# Substitutions in a Minibinder Against a Phosphoribulokinase/Uridine Kinase Domain

The target was a phosphoribulokinase/uridine kinase domain-containing protein from an unclassified member of the Bacteroidota, and the starting design was a 79-residue helical minibinder.

Target sequence: MVIGIGGVSNAGKSTLARNLKKVFHEVDVVSLCQDDFAFPTSEIPKINGHTDWECTDSIDFDRFYKEALKQINLHELVILEGIFAFQDERLNNLMDLKLFLTLDKKTFLARKNKDIRWGKEPDWYVEHIWDSHQKYCRQHPFENTIILHTDKGLDAFEVAQKHLKEVYLLRNI

Starting binder: GLSKEERIAARQARLRAEIKYVLPFLDDEGLLAFVREVIAEARESGSYSVMDDLIAGINRLGIPIPPEVRQEIIDFARE

This is the structural model for those sequences.
């Protein structure tokens, strides 16, 4: 069984993947983070002299696809998470559940301002992250995708867990 | 006395044994009662592994799933 988790930087994709793995701890579960499959920095396009992590050219989709197939053959449940989780139609066609985490720009900026894991990013690059996210959303119709609003009172984990429970239990019925 | 975890594990082991040795001989009423017991276990433990084993057992044995039993499983999955 294959689960896709998409969303902009700081939408909570990796946290959601970890929490789903904890709840399904008796299931053989693995997760792959697409960000780990970036091309070498020298091969990624530049924007204003900086590496553009926010374009699809930053990700080695063929390497991600091959690793995803390997994990699908080895494990009962595979979670594929990333900003561009739904870019590769070969993987989209294998997904039993597609989750997309969204939030409004105000909440995104607030979360990004608090996130110092990568140092303080320039304001123009934070805007570029958001603009790139909007461009990606306009290019992808998100058919058969559950949209999770992480900036509202909705517990995105509770909703995701409910959908995963349904898909898991009913897959062989 | 047994811990909560030990009680849950013992219940799971008993239900798995019943899936293996009792399931082939259940009529429709017995299967419905057994599915309800497995659902109750899943609610207590938070684990779906025994229910998944039951569904696999039904499929492996070619047992027709009565509509009432199928609906109980669907309703639980959608809770």
């Amino acid at each position: 069984m294959v689960i896709g988790i998409g969303g902009v930087s700081n939408a909570g994709k990796s946290t959601l993947a970890r929490n789903l793995k904890k709840v399904f701890h008796e299931v053989d579960v693995v997760s792959l983070c697409q960000d780990d499959f970036a091309f070498p920095t020298s091969e990624i396009p530049k924007i204003n002299g900086h590496t553009d992590w926010e374009c699809t050219d930053s990700i080695d989709f063929d390497r991600f696809y091959k690793e995803a197939l390997k994990q699908i053959n080895l494990h009962e449940l595979v979670i594929l998470e990333g900003i561009f989780a739904f870019q590769d139609e070969r993987l989209n066609n294998l997904m039993d559940l597609k989750l997309f985490l969204t939030l409004d720009k105000k909440t995104f900026l607030a979360r990004k301002n608090k996130d110092i894991r990568w140092g303080k990013e320039p304001d123009w690059y934070v805007e570029h992250i958001w603009d790139s996210h909007q461009k990606y959303c306009r290019q992808h119709p998100f058919e058969n995708t559950i949209i999770l609003h992480t900036d509202k009172g909705l517990d995105a984990f509770e909703v995701a867990q409910k959908h995963l429970k349904e898909v898991y239990l009913l897959r062989n019925i | 006395g047994l811990s909560k975890e030990e009680r849950i594990a013992a219940r799971q082991a008993r239900l798995r044994a019943e899936i293996k040795y009792v399931l082939p001989f259940l009529d429709d009423e017995g299967l419905l009662a057994f599915v309800r017991e497995v659902i109750a276990e899943a609610r207590e433990s938070g684990s779906y592994s025994v229910m998944d084993d039951l569904i696999a057992g039904i499929n492996r044995l070619g047992i027709p799933i009565p509509p009432e039993v199928r609906q109980e499983i669907i309703d639980f999955a959608r809770e």

The design rested its third and fourth helices against the target's C-terminal helix. Binder residues Tyr48, Met51, Ile55, Ile73, Phe76 and Ala77 covered a largely nonpolar strip that included target Tyr168, Leu169, Leu170 and Ile173, while binder Ser47 and Ser49 hydrogen-bonded to target Glu26 in a nearby loop.

All structures and effects on binding were computed, not measured. Each candidate was compared with the parent sequence, the best design up to that point.

## 1. I74L

I74L yielded a binder predicted to grip the target less firmly than the parent sequence. Binder Ile74, in helix 4, had only grazed target Leu170, yet its isomer left the complex without a reliable pose. So slight a contact did not explain the result.

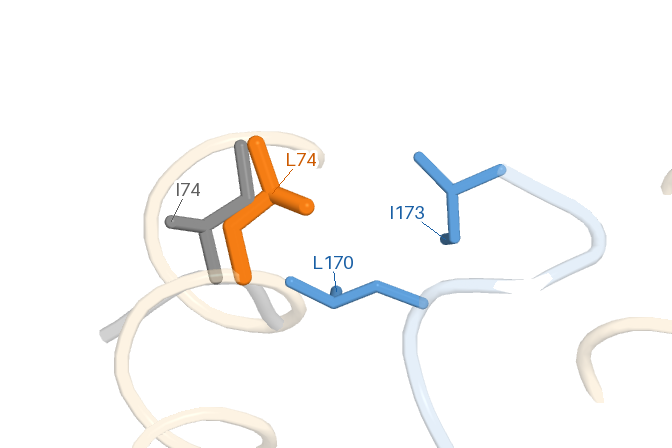
I74L overlaid on the parent pose near target Leu170 and Ile173, with the old side chain gray, the new one orange and target residues blue. In every panel, a dashed line is a polar contact in that particular model; the discussion ignores those that don't recur across predictions.

## 2. S47W

The S47W candidate was judged an impaired binder in the prediction. Binder Ser47 had hydrogen-bonded to target Glu26, and with tryptophan no dependable pose emerged. The bulky ring may have been a poor replacement for a small hydroxyl in this loop.

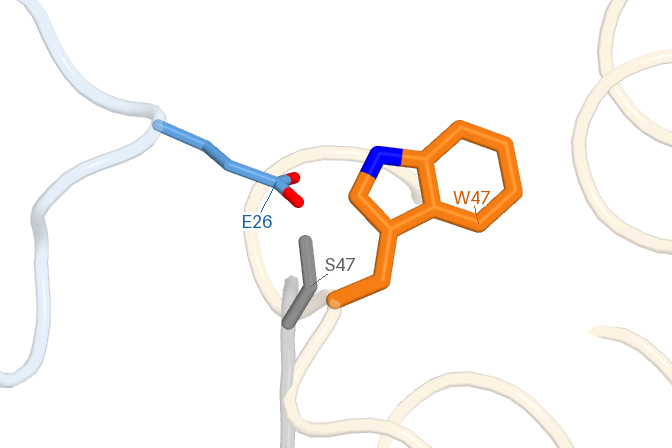
S47W overlaid on the parent pose beside target Glu26.

## 3. A9E

Introduced into helix 1, A9E compromised the predicted affinity. Binder Ala9 had no steady contact with the target, so the interface offered no explanation for why the candidate could not be placed with confidence.

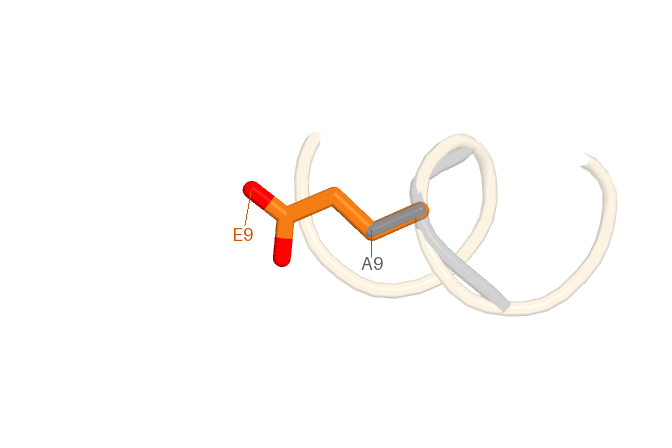
A9E overlaid on the parent pose, with no target residue close enough to draw.

## 4. M51L and E79L

Incorporating M51L and E79L reduced the computed affinity. Binder Met51 had lain against target Leu169, and the terminal Glu79 had brushed target Lys162 and Lys165. The pose became uncertain, and neither substitution could be blamed individually.

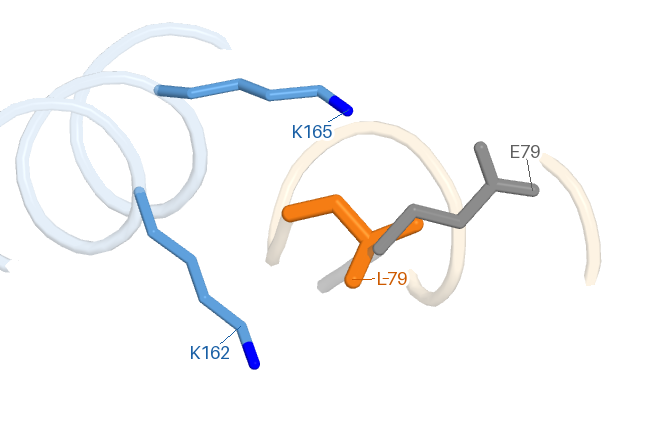
E79L overlaid on the parent pose near target Lys162 and Lys165.

## 5. D52L

With D52L applied, predicted binding was enhanced. Binder Asp52, in helix 3, had touched target Tyr168 and formed a salt bridge with Arg171, but it also sat near the like charge of target Glu76. Leucine packed against target Phe24, Tyr168 and Leu169, suggesting that nonpolar contact and relief from repulsion outweighed the salt bridge.

The pose shifted: binder Arg16 reached target His25, and binder Asp53 bonded to the backbone of target Glu26, while binder Ser47 lost its bond to that residue. This candidate became the parent sequence.

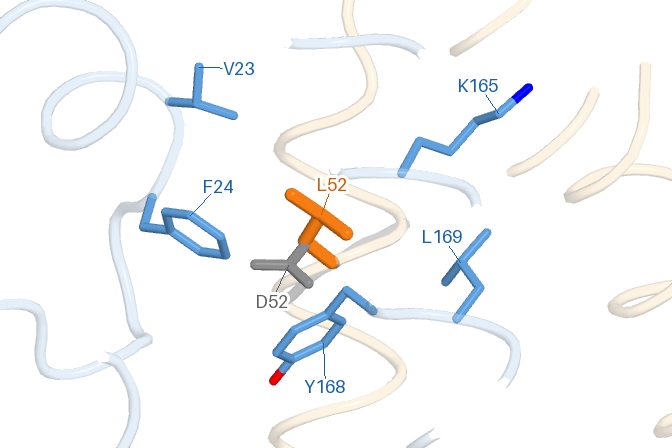
D52L with the old binder overlaid on the new pose, among target Phe24, Tyr168 and Leu169.

## 6. Y48H

Y48H gave a binder expected to hold the target less firmly. Like the tyrosine, binder His48 rested on target Gln161 and Lys165, and binder Asn59 even gained a hydrogen bond to target Asn172. The contacts left the decline unexplained, although the smaller ring may have covered less surface.

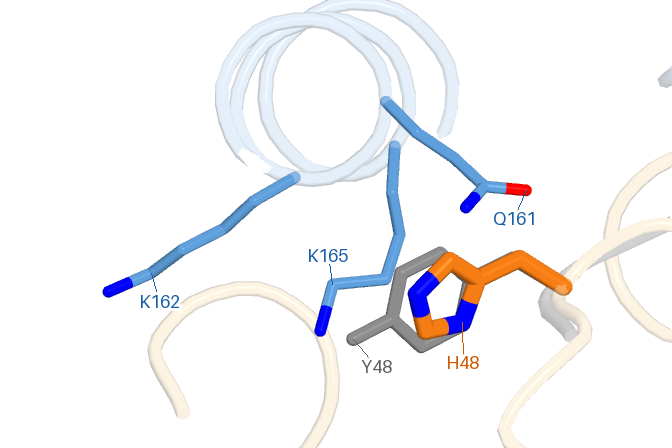
Y48H beside target Gln161, Lys162 and Lys165.

## 7. A56S

The verdict on A56S was a large improvement in predicted binding. Binder Ala56, in helix 3, had scarcely reached target Val27 and Tyr168, whereas serine hydrogen-bonded to target Glu76. A small hydroxyl probably suited the site by giving the carboxylate a partner with little added bulk. Binder Tyr48 also gained contacts with target Val23 and the Gln161 backbone. The substitution was carried forward.

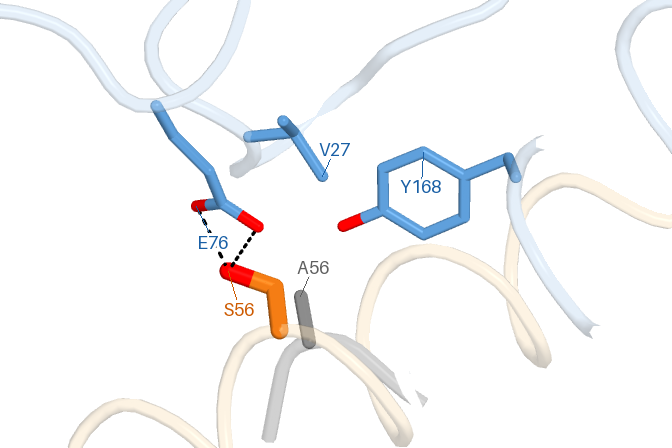
A56S beside target Val27, Glu76 and Tyr168.

## 8. L52F and Q71E

Introduced together, L52F and Q71E improved the modelled affinity. Binder Leu52 had by then touched only target Phe24 and Tyr168; phenylalanine added Val23, Leu164, Lys165 and Leu169. Binder position 71 made no steady contact before or after. Fuller occupation of the nonpolar pocket was the likelier cause, although the pairing prevented proof. Both substitutions entered the parent sequence.

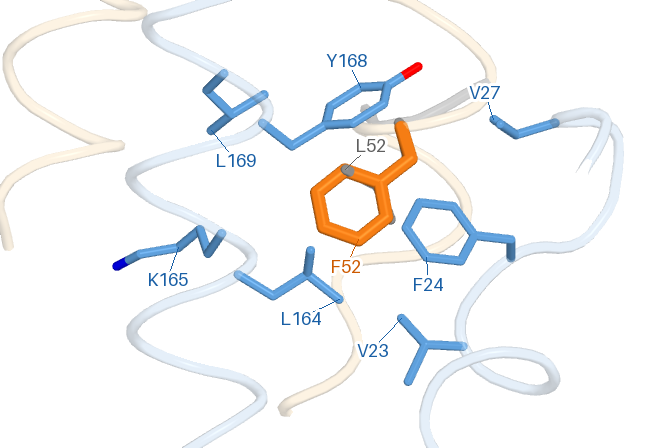
L52F among target Val23, Phe24, Leu164, Lys165, Tyr168 and Leu169.

## 9. Y48H, S49N, I74R and A77L

Incorporating Y48H, S49N, I74R and A77L sharply reduced the predicted affinity. Binder residue 48 moved from target Gln161 and Lys165 to Leu169, and binder Asn49 bonded to target Lys165. In helix 4, Arg74 bonded to the backbone of target Ile173 but gave up isoleucine's contact with Leu170, while Leu77 kept alanine's partners.

The pose shifted, and binder Phe52 lost target Val23 and Leu169. The new hydrogen bonds apparently did not repay the disturbed packing, though no single substitution could be held responsible.

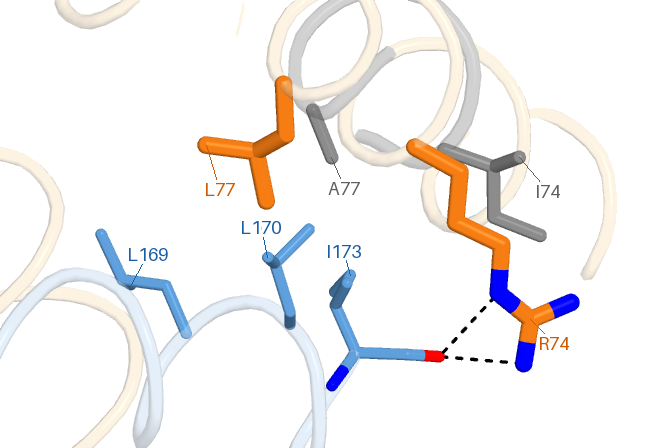
A77L and I74R with the old binder overlaid on the new pose, near target Leu169, Leu170 and Ile173.

## 10. E41D, M51L, G57Q and F76Y

With E41D, M51L, G57Q and F76Y applied, binding was predicted to strengthen. Binder positions 41 and 57 remained without steady target contacts, and Leu51 kept methionine's contact with target Leu169. Binder Tyr76, like the phenylalanine, lay against target Lys165 and Leu169 and bonded to Lys165 through its own backbone.

Elsewhere, binder Asp53 gained a hydrogen bond to target His25, and binder Ile73 reached target Leu169. The gain could not be assigned to one substitution, and all four were retained. M51L, part of an earlier unfavorable pair, was thus acceptable in this setting.

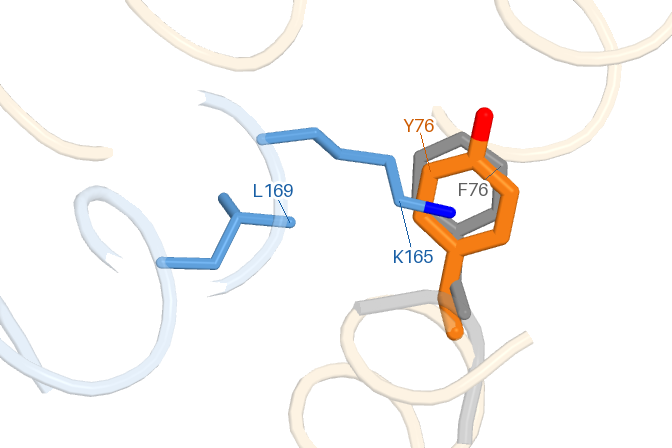
F76Y beside target Lys165 and Leu169.

## 11. R60Q

R60Q yielded a binder predicted to grip about as firmly as the parent sequence. Binder Arg60 had bonded to the backbone of target Glu26 and formed a salt bridge with target Glu76, which glutamine merely skimmed. These interactions seemed to contribute little overall, and the parent sequence was kept.

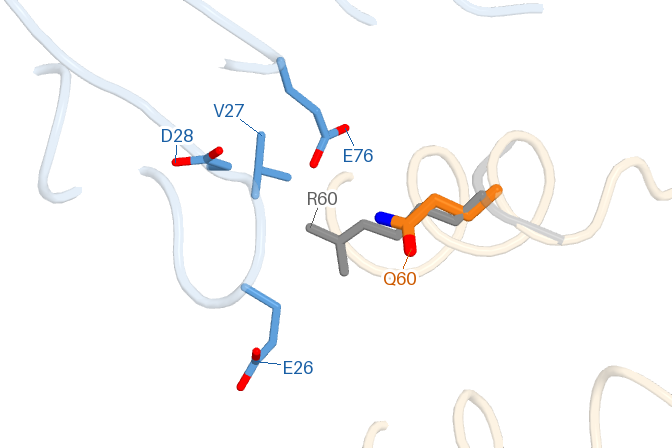
R60Q near target Glu26, Val27, Asp28 and Glu76.

## 12. S49Y

The S49Y candidate was assessed as a weaker binder in the model. Binder Ser49 had lightly touched target Val23 and His25. Tyrosine packed against His25, but binder Arg16 and Asp53 both lost their hydrogen bonds to it. The ring probably displaced more useful partners, despite a new salt bridge from Arg16 to target Glu26.

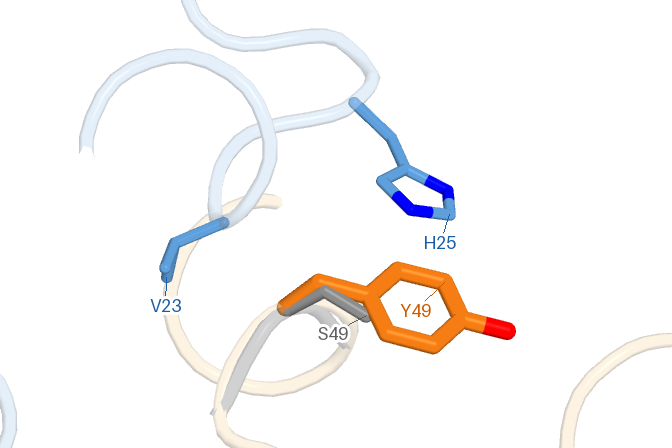
S49Y beside target Val23 and His25.

## 13. D53H

Introduced into helix 3, D53H lowered the expected affinity. Binder Asp53 had hydrogen-bonded to target His25 and the Glu26 backbone, whereas histidine only leaned against Glu26. Binder Arg16 also left His25 for Glu26. The short carboxylate appeared better suited to anchoring this loop.

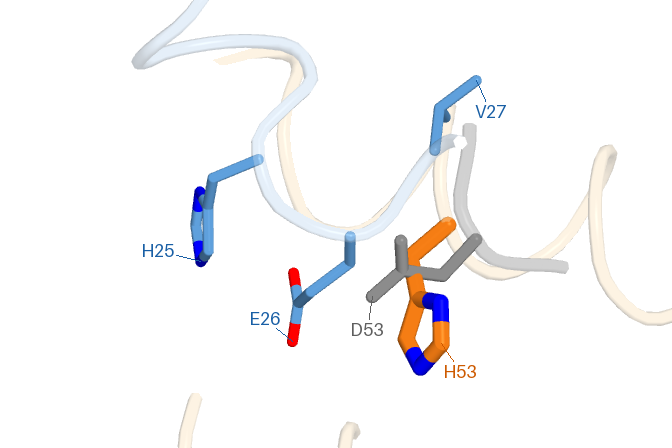
D53H beside target His25, Glu26 and Val27.

## 14. F52V

Incorporating F52V reduced the predicted affinity. Of the target residues contacted by binder Phe52, valine kept Phe24 and Tyr168 but lost Val23, Lys165 and Leu169. The binder's hydrogen bonds to target His25 also disappeared. Nonpolar character alone seemed insufficient without the size to span the pocket.

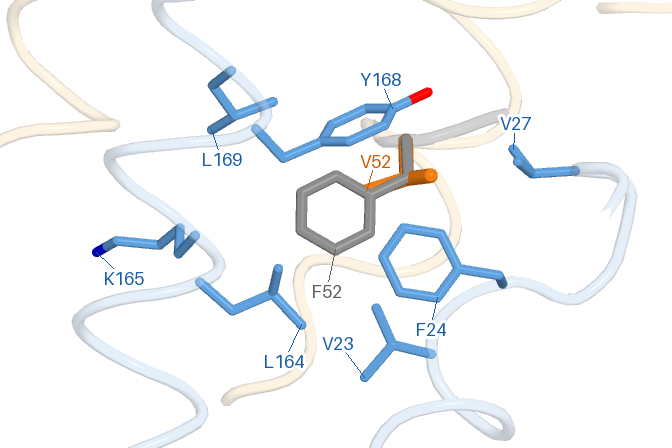
F52V among target Val23, Phe24, Lys165, Tyr168 and Leu169.

## 15. N59Y

With N59Y applied, modelled binding fell steeply. Binder Asn59, in helix 3, had hydrogen-bonded to the backbone of target Asn172, while tyrosine found no steady partner. Binder Ile55 also lost target Ile173. A compact amide probably fitted this end of the target helix better than a long ring.

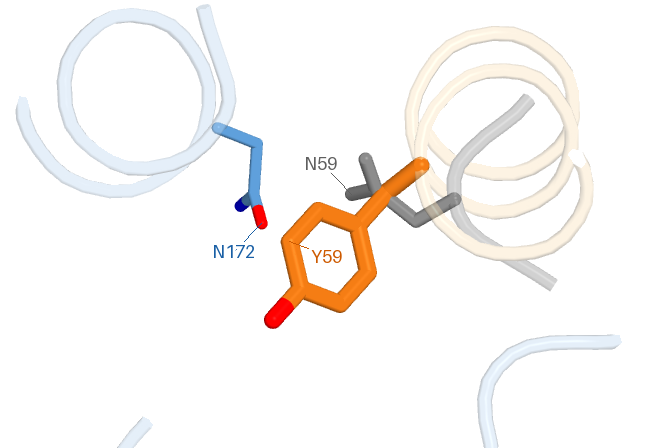
N59Y beside target Asn172.

## 16. L51E, I55Y, I73V and E79Q

L51E, I55Y, I73V and E79Q produced a binder predicted to grip far less firmly, with no reliable pose. Binder Leu51, Ile55 and Ile73 had together covered target Tyr168, Leu169, Asn172 and Ile173, while binder Glu79 was peripheral. Added charge, added bulk or a shortened side chain could each have spoiled this nonpolar packing, but the effects were inseparable.

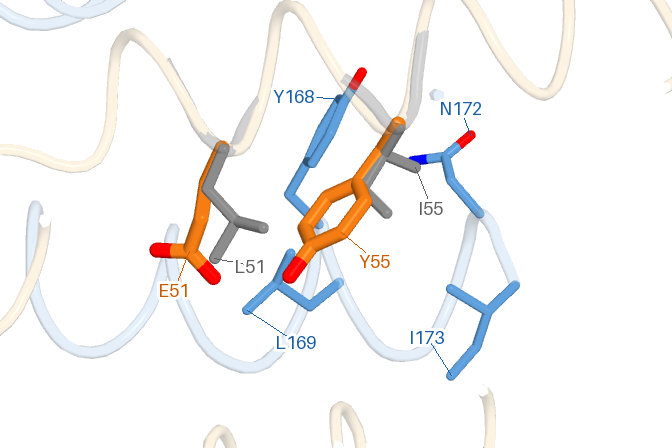
I55Y and L51E overlaid on the parent pose near target Tyr168, Leu169, Asn172 and Ile173.

## 17. F52E

The prediction for F52E was a severely impaired binder. Glutamate kept only target Tyr168 from the contacts of binder Phe52, and it placed a negative charge near target Glu76, as the original aspartate had. Lost packing and repulsion probably acted together, and the binder's bonds to target His25 were lost too.

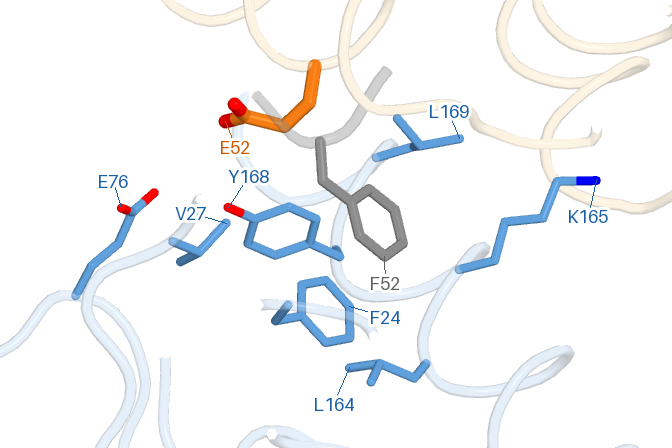
F52E among target Phe24, Glu76, Tyr168 and Leu169.

## 18. R60W and A77D

Introduced together, R60W and A77D greatly compromised the computed affinity and left the pose uncertain. Binder Arg60 had engaged target Glu26 and Glu76, and binder Ala77 had nestled against target Leu169 and Leu170. Since glutamine had been tolerated at position 60, losing the salt bridge was an unlikely sole cause. Tryptophan's bulk or aspartate's charge beside two leucines could have been responsible.

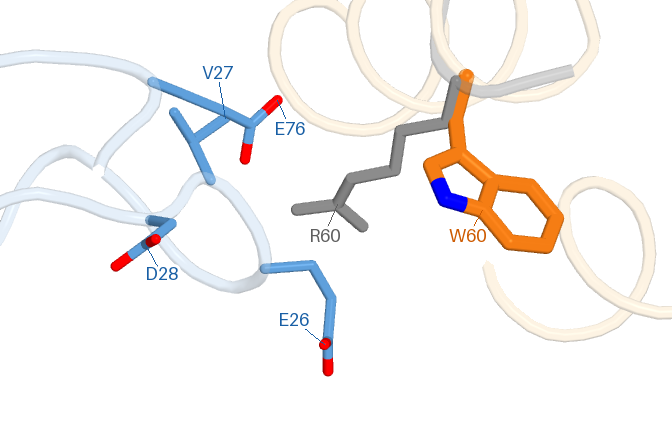
R60W overlaid on the parent pose near target Glu26, Val27, Asp28 and Glu76.

## The resulting design

Candidate 10 was the best overall, with a confidently modelled interface and far better predicted binding than the starting design. It carried E41D, M51L, D52F, A56S, G57Q, Q71E and F76Y.

Final binder: GLSKEERIAARQARLRAEIKYVLPFLDDEGLLAFVREVIADARESGSYSVLFDLISQINRLGIPIPPEVREEIIDYARE

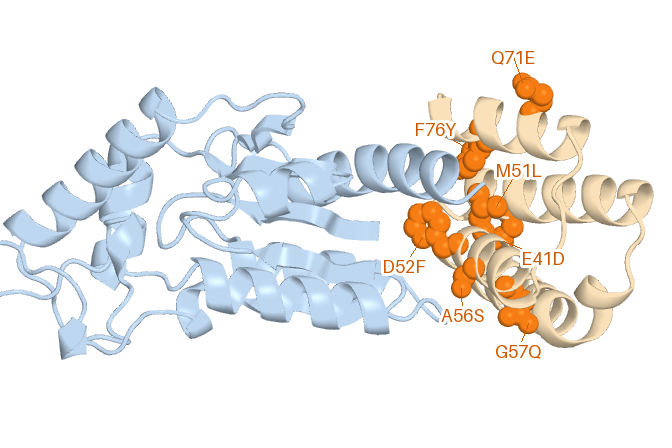
The final complex, with the target pale blue, the binder pale orange and side chains that differ from the start shown as orange spheres.

## What the predictions favored

The predictions favored a large nonpolar side chain at binder position 52, with phenylalanine bridging target Val23 and Phe24 to Lys165, Tyr168 and Leu169. Binder Leu51, Ile55, Ile73, Ile74, Tyr76 and Ala77 covered the adjoining strip through target Ile173, and binder Tyr48 was preferred over histidine beside target Gln161 and Lys165.

Around this core, the predictions favored compact polar groups on the binder: Ser56 for target Glu76, Asn59 for the target Asn172 backbone, and Asp53, assisted by Arg16, for the target loop at His25 and Glu26. Binder position 60 accepted either arginine or glutamine.

The binder features to avoid were an acidic or undersized residue at position 52, aromatic rings in place of the small polar residues at 47, 49, 53 and 59, and, less certainly, charges facing target Leu169 and Leu170.